Researcher: Let's start with the two sequences. The target is a phage tail assembly protein from Paracoccaceae, possibly just one domain of it: MFKLKKNATFLHDVPVQWPVDEIDGKGGFEEVTLKTRYRVLDAETLRMHDDLMSEHGQNAFLRAAIVGFPAVVDDDGQPVPDDDALFDRILGLTFCRVPLLRTYQAAMTGARAKN
The binder is an 82-residue minibinder, and this starting design is the first reference: MSEEVRRFFRELAERFEEEEGDISEDFERRILEFARRHGIDLEELAEEMKEFIKGQGPEVRMVFQIAFYLALLEERRERRRR

Here is the predicted structure of the unmutated complex.
């Protein structure tokens, strides 16, 4: 493949602790996988996202770093369109945003491992 | 910023540039342990980290900020369990 890869991407399974029904006043979490297509960000783009300690800066960063979520299904098991509305819904969930951020950091720093 | 704190940040940056693998969880753990050992408020340490990373490249800036944010979340979670 030839390329030139502008906007190189990679898939990663992101472990998300999804809240489940609360029984007897006790809430719980179920670990589910959010398959996420990330974008390799170059140094110039990384410099532009220098406020990663706030939700706003984190959201801006993830909008640059994530291409989409290609494997989301609804309650009937049918694929949900991988579009801007889905993206906005997922990033609006704090329990998704933090794992997405942690996984990108680990993926990008793990790529430096072993060499 | 104290000399102890400056040395800690410098050692973390050197470890990031020299080491591979387990960096993200390792950094979070090291930050929490350093703050606890020295009795330093983690939010104050994060502000000092922001000054330190101004002289670092973009990958260090990303890694330090994410690691500090995650450390702050873990500290808040631990407080709620009391």
């Amino acid at each position: 493949m030839f390329k030139l890869k502008k906007n190189a991407t990679f898939l990663h399974d992101v472990p998300v602790q999804w809240p489940v029904d609360e029984i007897d006043g006790k809430g719980g979490f179920e670990e589910v996988t959010l398959k996420t297509r990330y974008r390799v960000l170059d140094a110039e783009t990384l410099r532009m996202h220098d406020d990663l300690m706030s939700e706003h800066g984190q959201n801006a960063f993830l909008r640059a770093a994530i291409v989409g979520f290609p494997a989301v299904v609804d309650d009937d098991g049918q694929p949900v369109p991988d579009d801007d509305a889905l993206f906005d819904r997922i990033l609006g969930l704090t329990f998704c945003r933090v794992p997405l951020l942690r996984t990108y950091q680990a993926a990008m720093t793990g790529a430096r491992a072993k060499n | 910023m104290s000399e102890e704190v400056r040395r800690f940040f410098r050692e973390l940056a050197e470890r990031f540039e020299e080491e591979e693998g387990d960096i993200s969880e390792d950094f979070e753990r090291r930050i929490l342990e350093f703050a606890r050992r020295h009795g330093i408020d983690l939010e104050e340490l994060a502000e000092e980290m922001k000054e330190f990373i101004k002289g670092q490249g973009p990958e260090v800036r990303m890694v330090f900020q994410i690691a500090f944010y995650l450390a702050l979340l873990e500290e808040r979670r631990e407080r709620r369990r009391r």
Where does the binder sit?

Modeller: On a mostly helical face of the target. The greasy part includes target residues A43, L46, L52, M53, F61, L101 and Y104; around it lie Q105 and the positive R97, R102 and R112. The binder's helix 4 does most of the work. Its M62 rests on target L52, F61 and Y104, while its Q65 hydrogen-bonds through the side chain to the backbone of target L52. Plausible as they are, these structures and binding effects are computed, not measured.

Researcher: Take the mutant G21Y/E59W/R61A/Q65I. G21, in a loop, and E59, on helix 4, have no steady target contact. R61 only grazes target D50. Q65 has its hydrogen bond to L52 and also lies against L52 and M53. What happens?

Modeller: The mutant is predicted to bind much worse, so the reference stays. The model can't place this binder reliably, so there are no new contacts to read. Q65I removes a polar side chain that was hydrogen-bonding, which may contribute, but four mutations came together and none can be singled out.

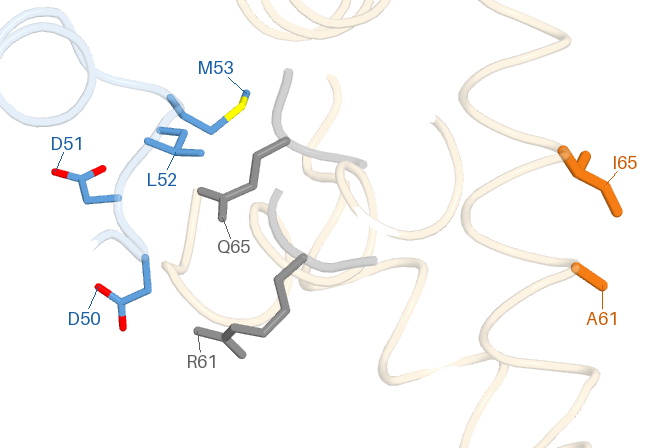
Q65I and R61A, with the variant laid onto the earlier design's pose: old side chains gray, new ones orange, and target residues D50, D51, L52 and M53 blue. Dashes in these pictures mark polar contacts in a single prediction; only those that persist from model to model count as bonds in the text.

Researcher: Next, P58M/Q65D/I66Y/L70I, all on helix 4. In the reference, P58 sits on target A43 and L46, I66 on target L101 and Q105, and L70 lightly brushes target V98 and R102. Q65 is as before.

Modeller: This one is predicted to be strongly harmful, and the reference is unchanged. Again the binder has no trustworthy placement. One possible factor is that Q65D puts a negative charge where a neutral polar side chain was, but the effect can't be divided among the four.

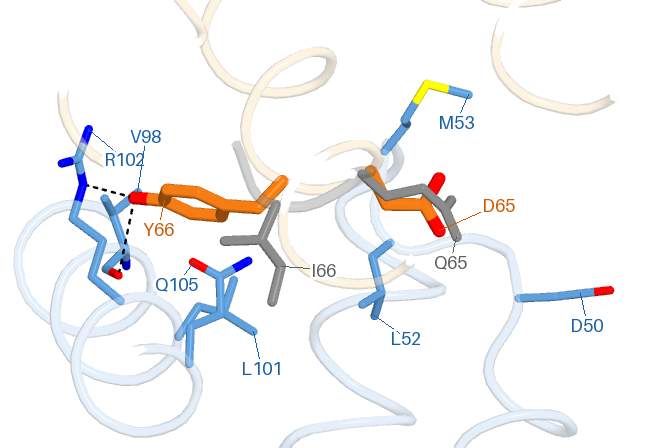
I66Y and Q65D, with target residues D50, L52, M53, V98, L101, R102 and Q105.

Researcher: What about A67S alone? A67 is on helix 4 and makes no steady contact with the target.

Modeller: By the model, this mutant is more likely to bind, and it becomes the reference. S67 now hydrogen-bonds to target Q105, and binder I23 settles against target T109. The likely reason is simple: serine's hydroxyl gives the polar Q105 a partner that alanine can't offer.

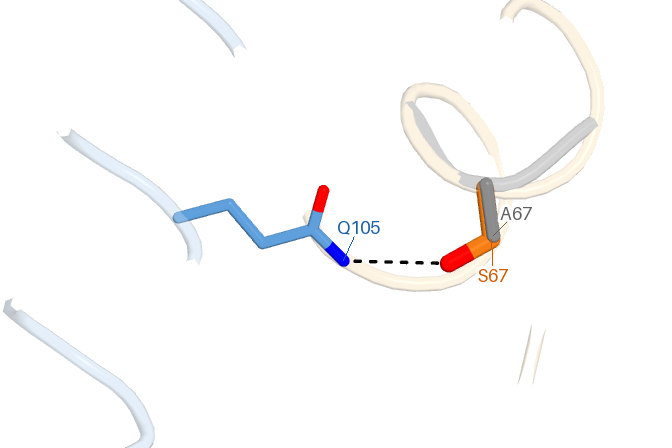
A67S, with target residue Q105.

Researcher: On that new reference, consider E28M/E59K/Y69F/L72S. E28, on helix 2, has a salt bridge with target R102, and E59 has one with target R112. Y69 lies on target M53 and Q58 and hydrogen-bonds to target R97. L72 has only a faint contact with target M53.

Modeller: Predicted affinity is about the same, so the reference is kept. M28 and S72 have no steady contact. K59 hydrogen-bonds to the backbone of target M108, and F69 keeps M53 and Q58 while adding target V98 and L101. Binder A46 gains contact with target M53, and Q65 with target D50. Against that, binder F16 and E17 both let go of target R112. Lost polar and charged contacts may be offset by new nonpolar ones.

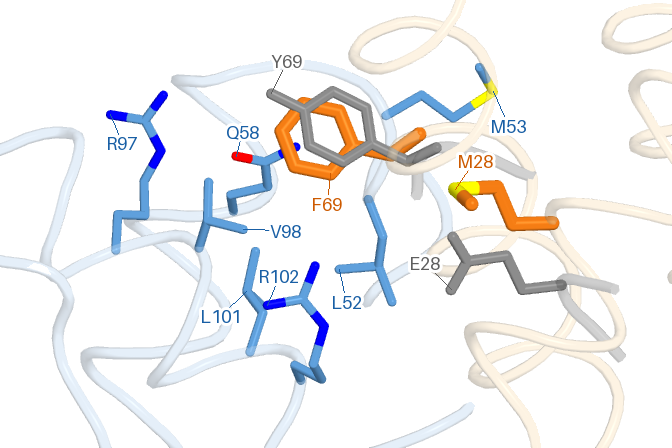
Y69F and E28M, with target residues L52, M53, Q58, R97, V98, L101 and R102.

Researcher: And I23V by itself? I23, on helix 2, sits against target T109.

Modeller: Predicted to be harmless, with no real change, so the reference stands. V23 still meets T109, though the backbone hydrogen bond from binder F16 to target R112 disappears. Valine is a little smaller but just as nonpolar, which probably explains why so little changes.

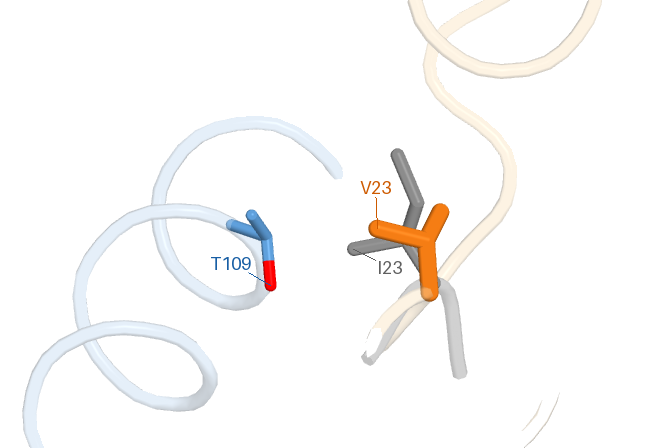
I23V, with target residue T109.

Researcher: Now Q65I on its own, against the reference where Q65 bonds to the backbone of target L52 and touches L52 and M53.

Modeller: The modelled interaction gets much weaker, and the reference remains. The binder can't be placed with confidence, so its contacts are unknown. Here a single mutation carries the whole effect. Isoleucine can't make a side-chain hydrogen bond, so losing the one to L52 is the likeliest cause.

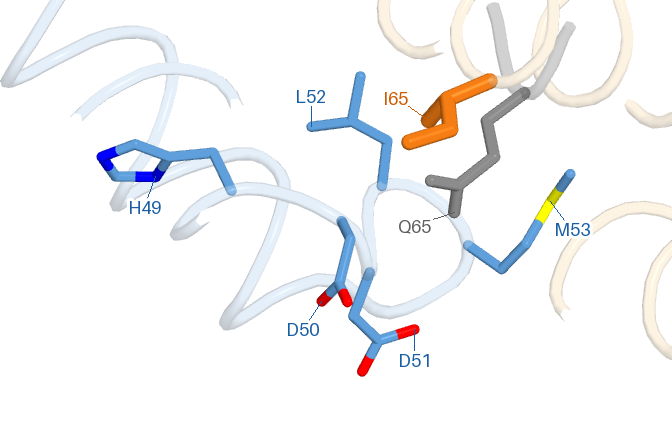
Q65I, with target residues H49, D50, D51, L52 and M53.

Researcher: Then E17W/R61F/M62E/Y69M. E17, on helix 1, pairs with target R112, and R61 with target D50, both as salt bridges. M62 covers target L52, F61 and Y104. Y69 touches target M53 and Q58 and bonds to R97.

Modeller: It's predicted to bind far worse; the reference holds. W17 finds no steady contact. F61 lies on target R47 and D50, E62 reaches only target L46, and M69 touches target M53 and L101 without the bond to R97. Q56 and Q65 of the binder pick up hydrogen bonds, to target R47 and to the backbone of target H49, yet these don't compensate. A charged glutamate is a poor match for the greasy pocket that M62 filled, though the other three mutations may share the blame.

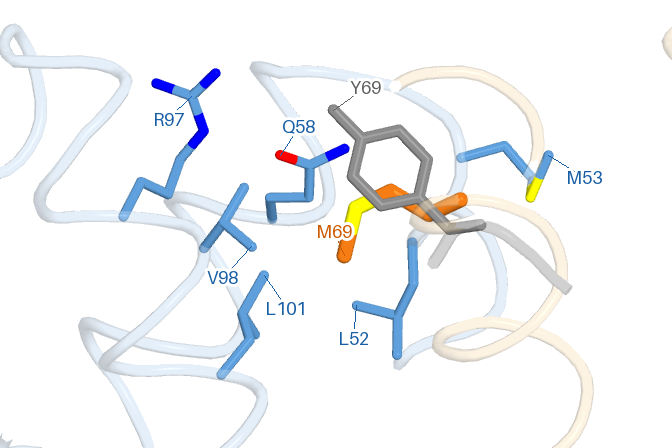
Y69M, with target residues L52, M53, Q58, R97, V98 and L101.

Researcher: How about E19Y/P58V/I66Y/L70W? E19, in a loop, lightly brushes target R112 and A113. P58 rests on target A43, L46 and R47, I66 on target Q105, and L70 on target R102.

Modeller: Much less likely to bind, by the model, so nothing is carried forward. Y19 has no steady contact, V58 loses A43, and W70 moves from R102 to target V98. Y66 actually gains target L101 and R102. But binder S67 loses its hydrogen bond to Q105, and I23 and S24 lose their contacts with target T109 and Q105. The bulkier aromatic side chains may disturb their neighbors; which mutation matters most is unresolved.

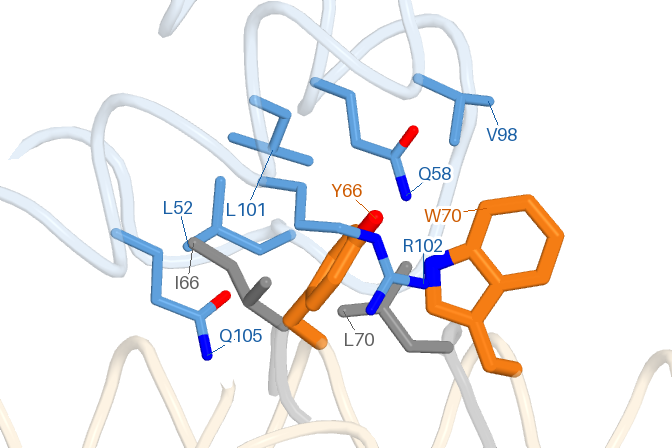
I66Y and L70W, with target residues L52, Q58, V98, L101, R102 and Q105.

Researcher: Try E19D/S24T/Q65R/I66A. In the reference, S24, on helix 2, and I66 both sit against target Q105. E19 and Q65 are as described.

Modeller: A large predicted loss, and the reference stays put. The model gives no dependable placement, so the new contacts can't be described. Q65R brings in a larger, charged side chain and I66A removes nonpolar bulk; either could hurt, but the mutant doesn't separate them.

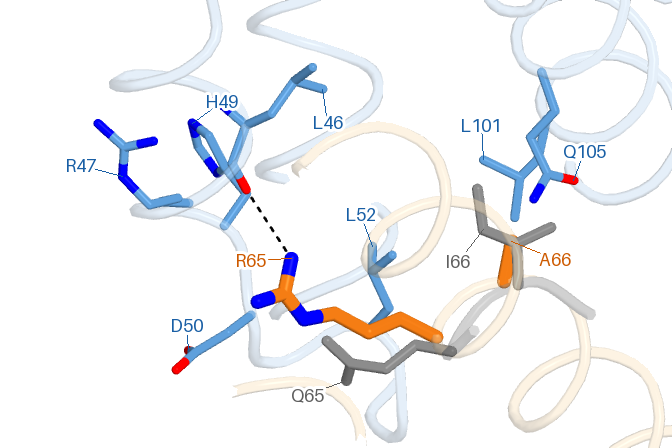
Q65R and I66A, with target residues L46, R47, H49, D50, L52, L101 and Q105.

Researcher: Next is F16L/E19R/S24Y/I66V. F16, on helix 1, lies on target R112 and bonds to it through its backbone. E19 only brushes R112 and A113, while S24 and I66 touch Q105.

Modeller: This mutant is predicted to bind worse, and the reference is retained. The whole binder shifts on the target. L16 loses steady contact, R19 just reaches T109, and V66 has only weak contacts with target L52, V98 and L101. Y24 does hydrogen-bond to Q105 and touch R102. Elsewhere, E17 loses its salt bridge with R112. Valine's smaller side chain may fill the space at 66 less well, but the shift makes any single cause uncertain.

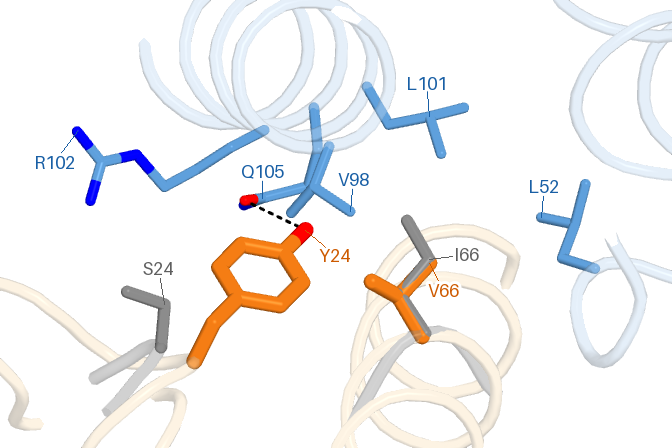
S24Y and I66V, with the old binder laid onto the new pose and target residues L52, V98, L101, R102 and Q105.

Researcher: What does E19G/I23V/G57D/E59F do? E19 brushes target R112 and A113, I23 sits on T109, G57 is a loop residue with no steady contact, and E59 has its salt bridge with R112.

Modeller: Predicted affinity is higher, and this mutant becomes the reference. F59 trades the salt bridge for contact with target L46 and M108. V23 keeps T109, G19 still brushes A113, D57 touches nothing steadily, and S24 now hydrogen-bonds to Q105. A nonpolar aromatic ring suits L46 and M108, so E59F is a plausible contributor. I23V alone made no real difference earlier, but the other three aren't separated.

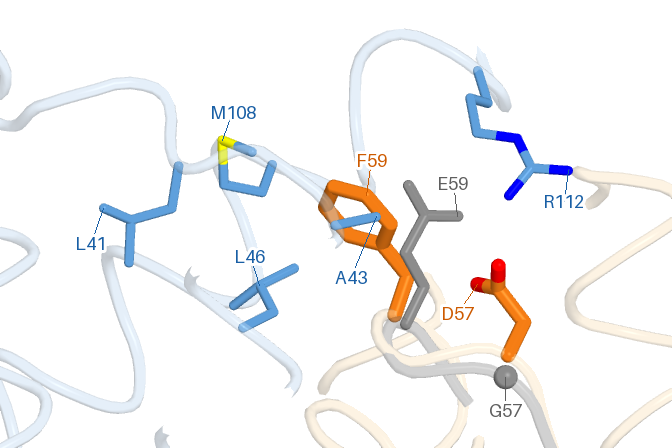
E59F and G57D, with target residues L41, A43, L46, M108 and R112.

Researcher: From there, E20A/F59Q/Q65G/Y69L. E20 is a loop residue without steady contact. F59 covers L46 and M108, Q65 bonds to the L52 backbone, and Y69 touches M53 and Q58 and bonds to R97.

Modeller: The prediction is strongly unfavorable, so the reference is unchanged. A20 still touches nothing steadily. Q59 hydrogen-bonds to R112 but leaves L46 and M108. G65 merely skims L52 and M53, and L69 keeps only Q58. Binder M62 also loses L52, although it gains L46. Glycine has no side chain to make the bond that Q65 made, a likely part of the loss, alongside the changes at 59 and 69.

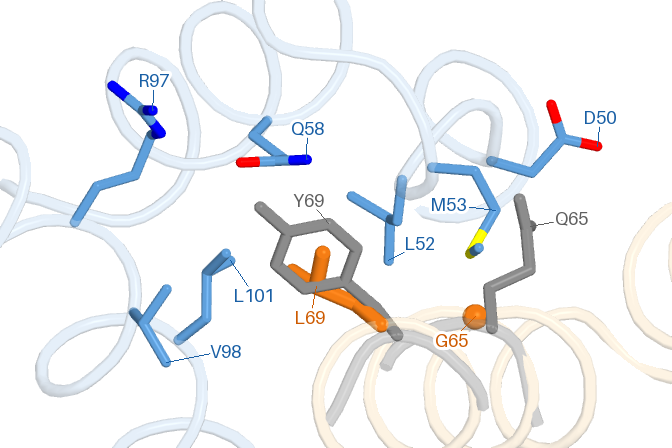
Y69L and Q65G, with target residues D50, L52, M53, Q58, R97, V98 and L101.

Researcher: And R7E/E14R/Y69F/L70E? R7 and E14, on helix 1, have no steady contact. Y69 has its usual three partners, and L70 lies on target R102.

Modeller: It's less likely to bind, by the model, and the reference carries on. E7 and R14 remain without steady contact. F69 keeps M53 and Q58 but not the bond to R97. E70 gains a salt bridge with R102, as opposite charges would suggest. Yet binder V63 and S67 both lose hydrogen bonds to Q105, which may outweigh that gain.

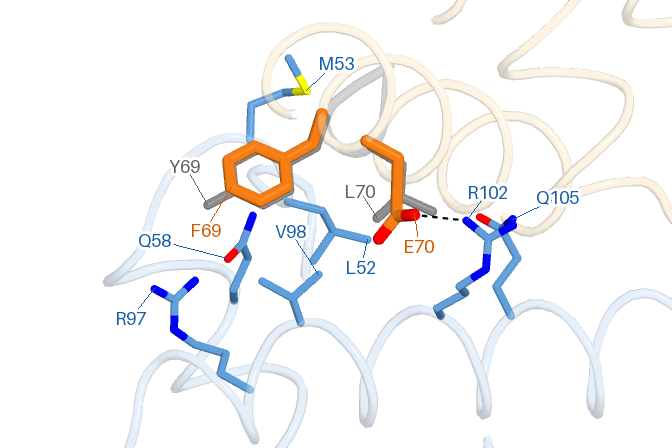
Y69F and L70E, with target residues L52, M53, Q58, R97, V98, R102 and Q105.

Researcher: Consider K50H/F59D/S67G/L73I. K50, on helix 3, sits against target M53; F59 covers L46 and M108; S67 bonds to Q105; and L73, on helix 4, touches V98.

Modeller: Predicted to be harmful, so it isn't adopted. H50 hardly meets M53, and G67 only brushes Q105. D59 forms a salt bridge with R112 but gives up L46 and M108. I73 still reaches V98. Aspartate can satisfy the arginine's charge but not the nonpolar surface, and glycine lacks serine's hydroxyl; both probably matter, in unknown proportion.

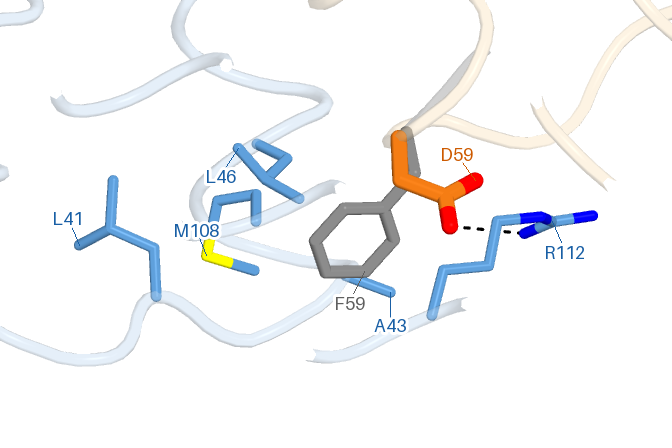
F59D, with target residues L41, A43, L46, M108 and R112.

Researcher: G19E/S24M/A46L/M62F next. G19 just brushes A113, S24 bonds to Q105, A46, on helix 3, faintly touches M53, and M62 covers L52, F61 and Y104.

Modeller: The modelled interaction gets weaker, and the reference is kept. Several contacts are gained: M24 with R102 and Q105, L46 with target M53, and F62 with L101 and Q105. But F62 loses Y104, V23 loses T109, K50 loses M53, and V63 loses its backbone bond to Q105. The rigid phenylalanine may fit less well than flexible methionine, but the contacts don't settle it.

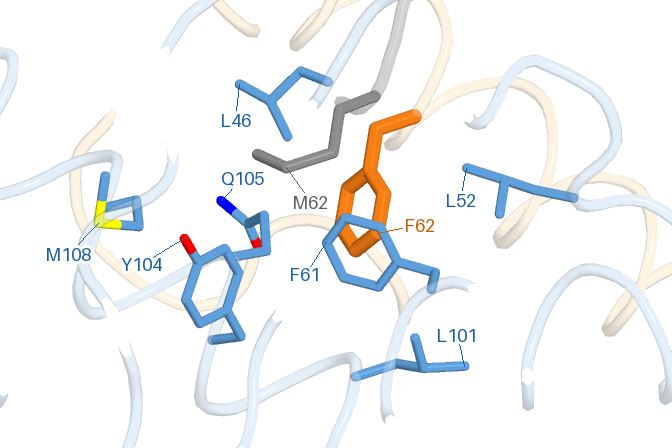
M62F, with target residues L46, L52, F61, L101, Y104, Q105 and M108.

Researcher: What of S24G alone, given that S24 hydrogen-bonds to Q105?

Modeller: Essentially neutral in the prediction; the reference doesn't change. G24 has only a slight contact with Q105 and no hydrogen bond. That bond therefore seems to add little here.

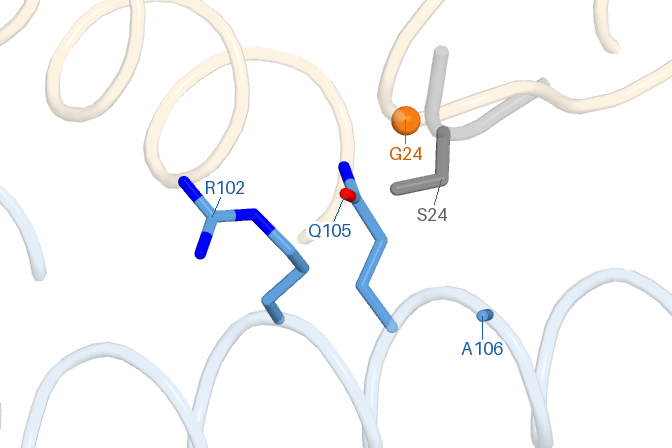
S24G, with target residues R102, Q105 and A106.

Researcher: Now F16L/S24G/D26E/K50L. F16 rests on T109 and R112, S24 bonds to Q105, D26, on helix 2, has no steady contact, and K50 sits against M53.

Modeller: It's predicted to bind better, and it becomes the reference. L50 stays on M53, L16 has only light contact with T109 and R112, G24 just brushes Q105, and E26 touches nothing steadily. F59 loses L46. An uncharged, greasy leucine suits M53 better than lysine, so K50L may help. S24G was neutral alone, but the contacts don't show which of the others drives the gain.

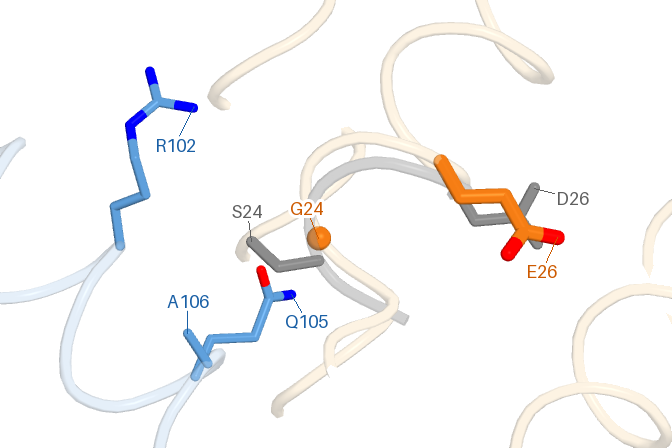
S24G and D26E, with target residues R102, Q105 and A106.

Researcher: So which design is best overall?

Modeller: That same mutant, predicted to bind far better than the starting design, with a confidently modelled interface: MSEEVRRFFRELAERLEEGEGDVGEEFERRILEFARRHGIDLEELAEEMLEFIKGQDPFVRMVFQISFYLALLEERRERRRR

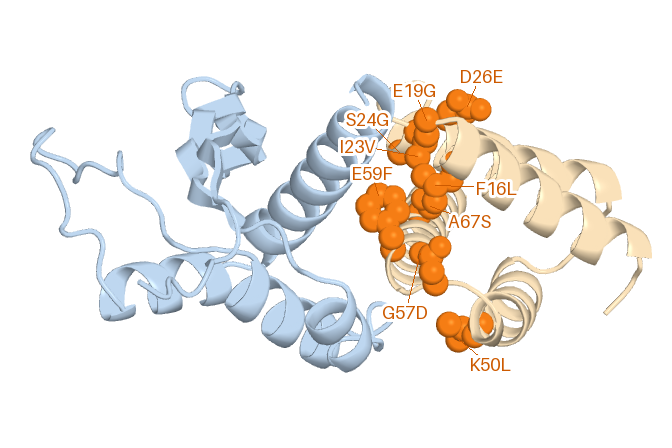
The whole final complex, with the target pale blue, the binder pale orange and the side chains that differ from the start as orange spheres.

Researcher: What does this target want from a binder?

Modeller: The predictions favor a helix 4 that mixes greasy and polar side chains. Position 65 is the clearest case: keep glutamine, which bonds to the L52 backbone. Isoleucine alone is strongly harmful there, and aspartate, arginine and glycine appear only in mutants with large losses. Position 67 favors serine for Q105.

Researcher: And the greasy positions?

Modeller: Keep M62 over L52, F61 and Y104, and I66 near L52 and Q105. Every replacement tried at either position came in a weaker mutant, though always with other mutations. The same caution applies to P58, L70 and L73. At 59, phenylalanine looks favorable beside M108, T109 and R112, and at 50, leucine against M53, but both arrived in groups. Y69 contacts M53 and Q58 and bonds to R97; phenylalanine there may be tolerated, while leucine and methionine appear only in much weaker mutants.

Researcher: Where is there freedom, and what should be avoided?

Modeller: Position 23 accepts isoleucine or valine, and 24 accepts serine or glycine. E28 offers a salt bridge to R102, but its value is unproven, since a mutant lacking it came out level. Avoid giving up nonpolar cover or the Q65 bond just to gain a charge pair: D59 and E70 each formed one with a target arginine, and both mutants were still predicted to bind worse.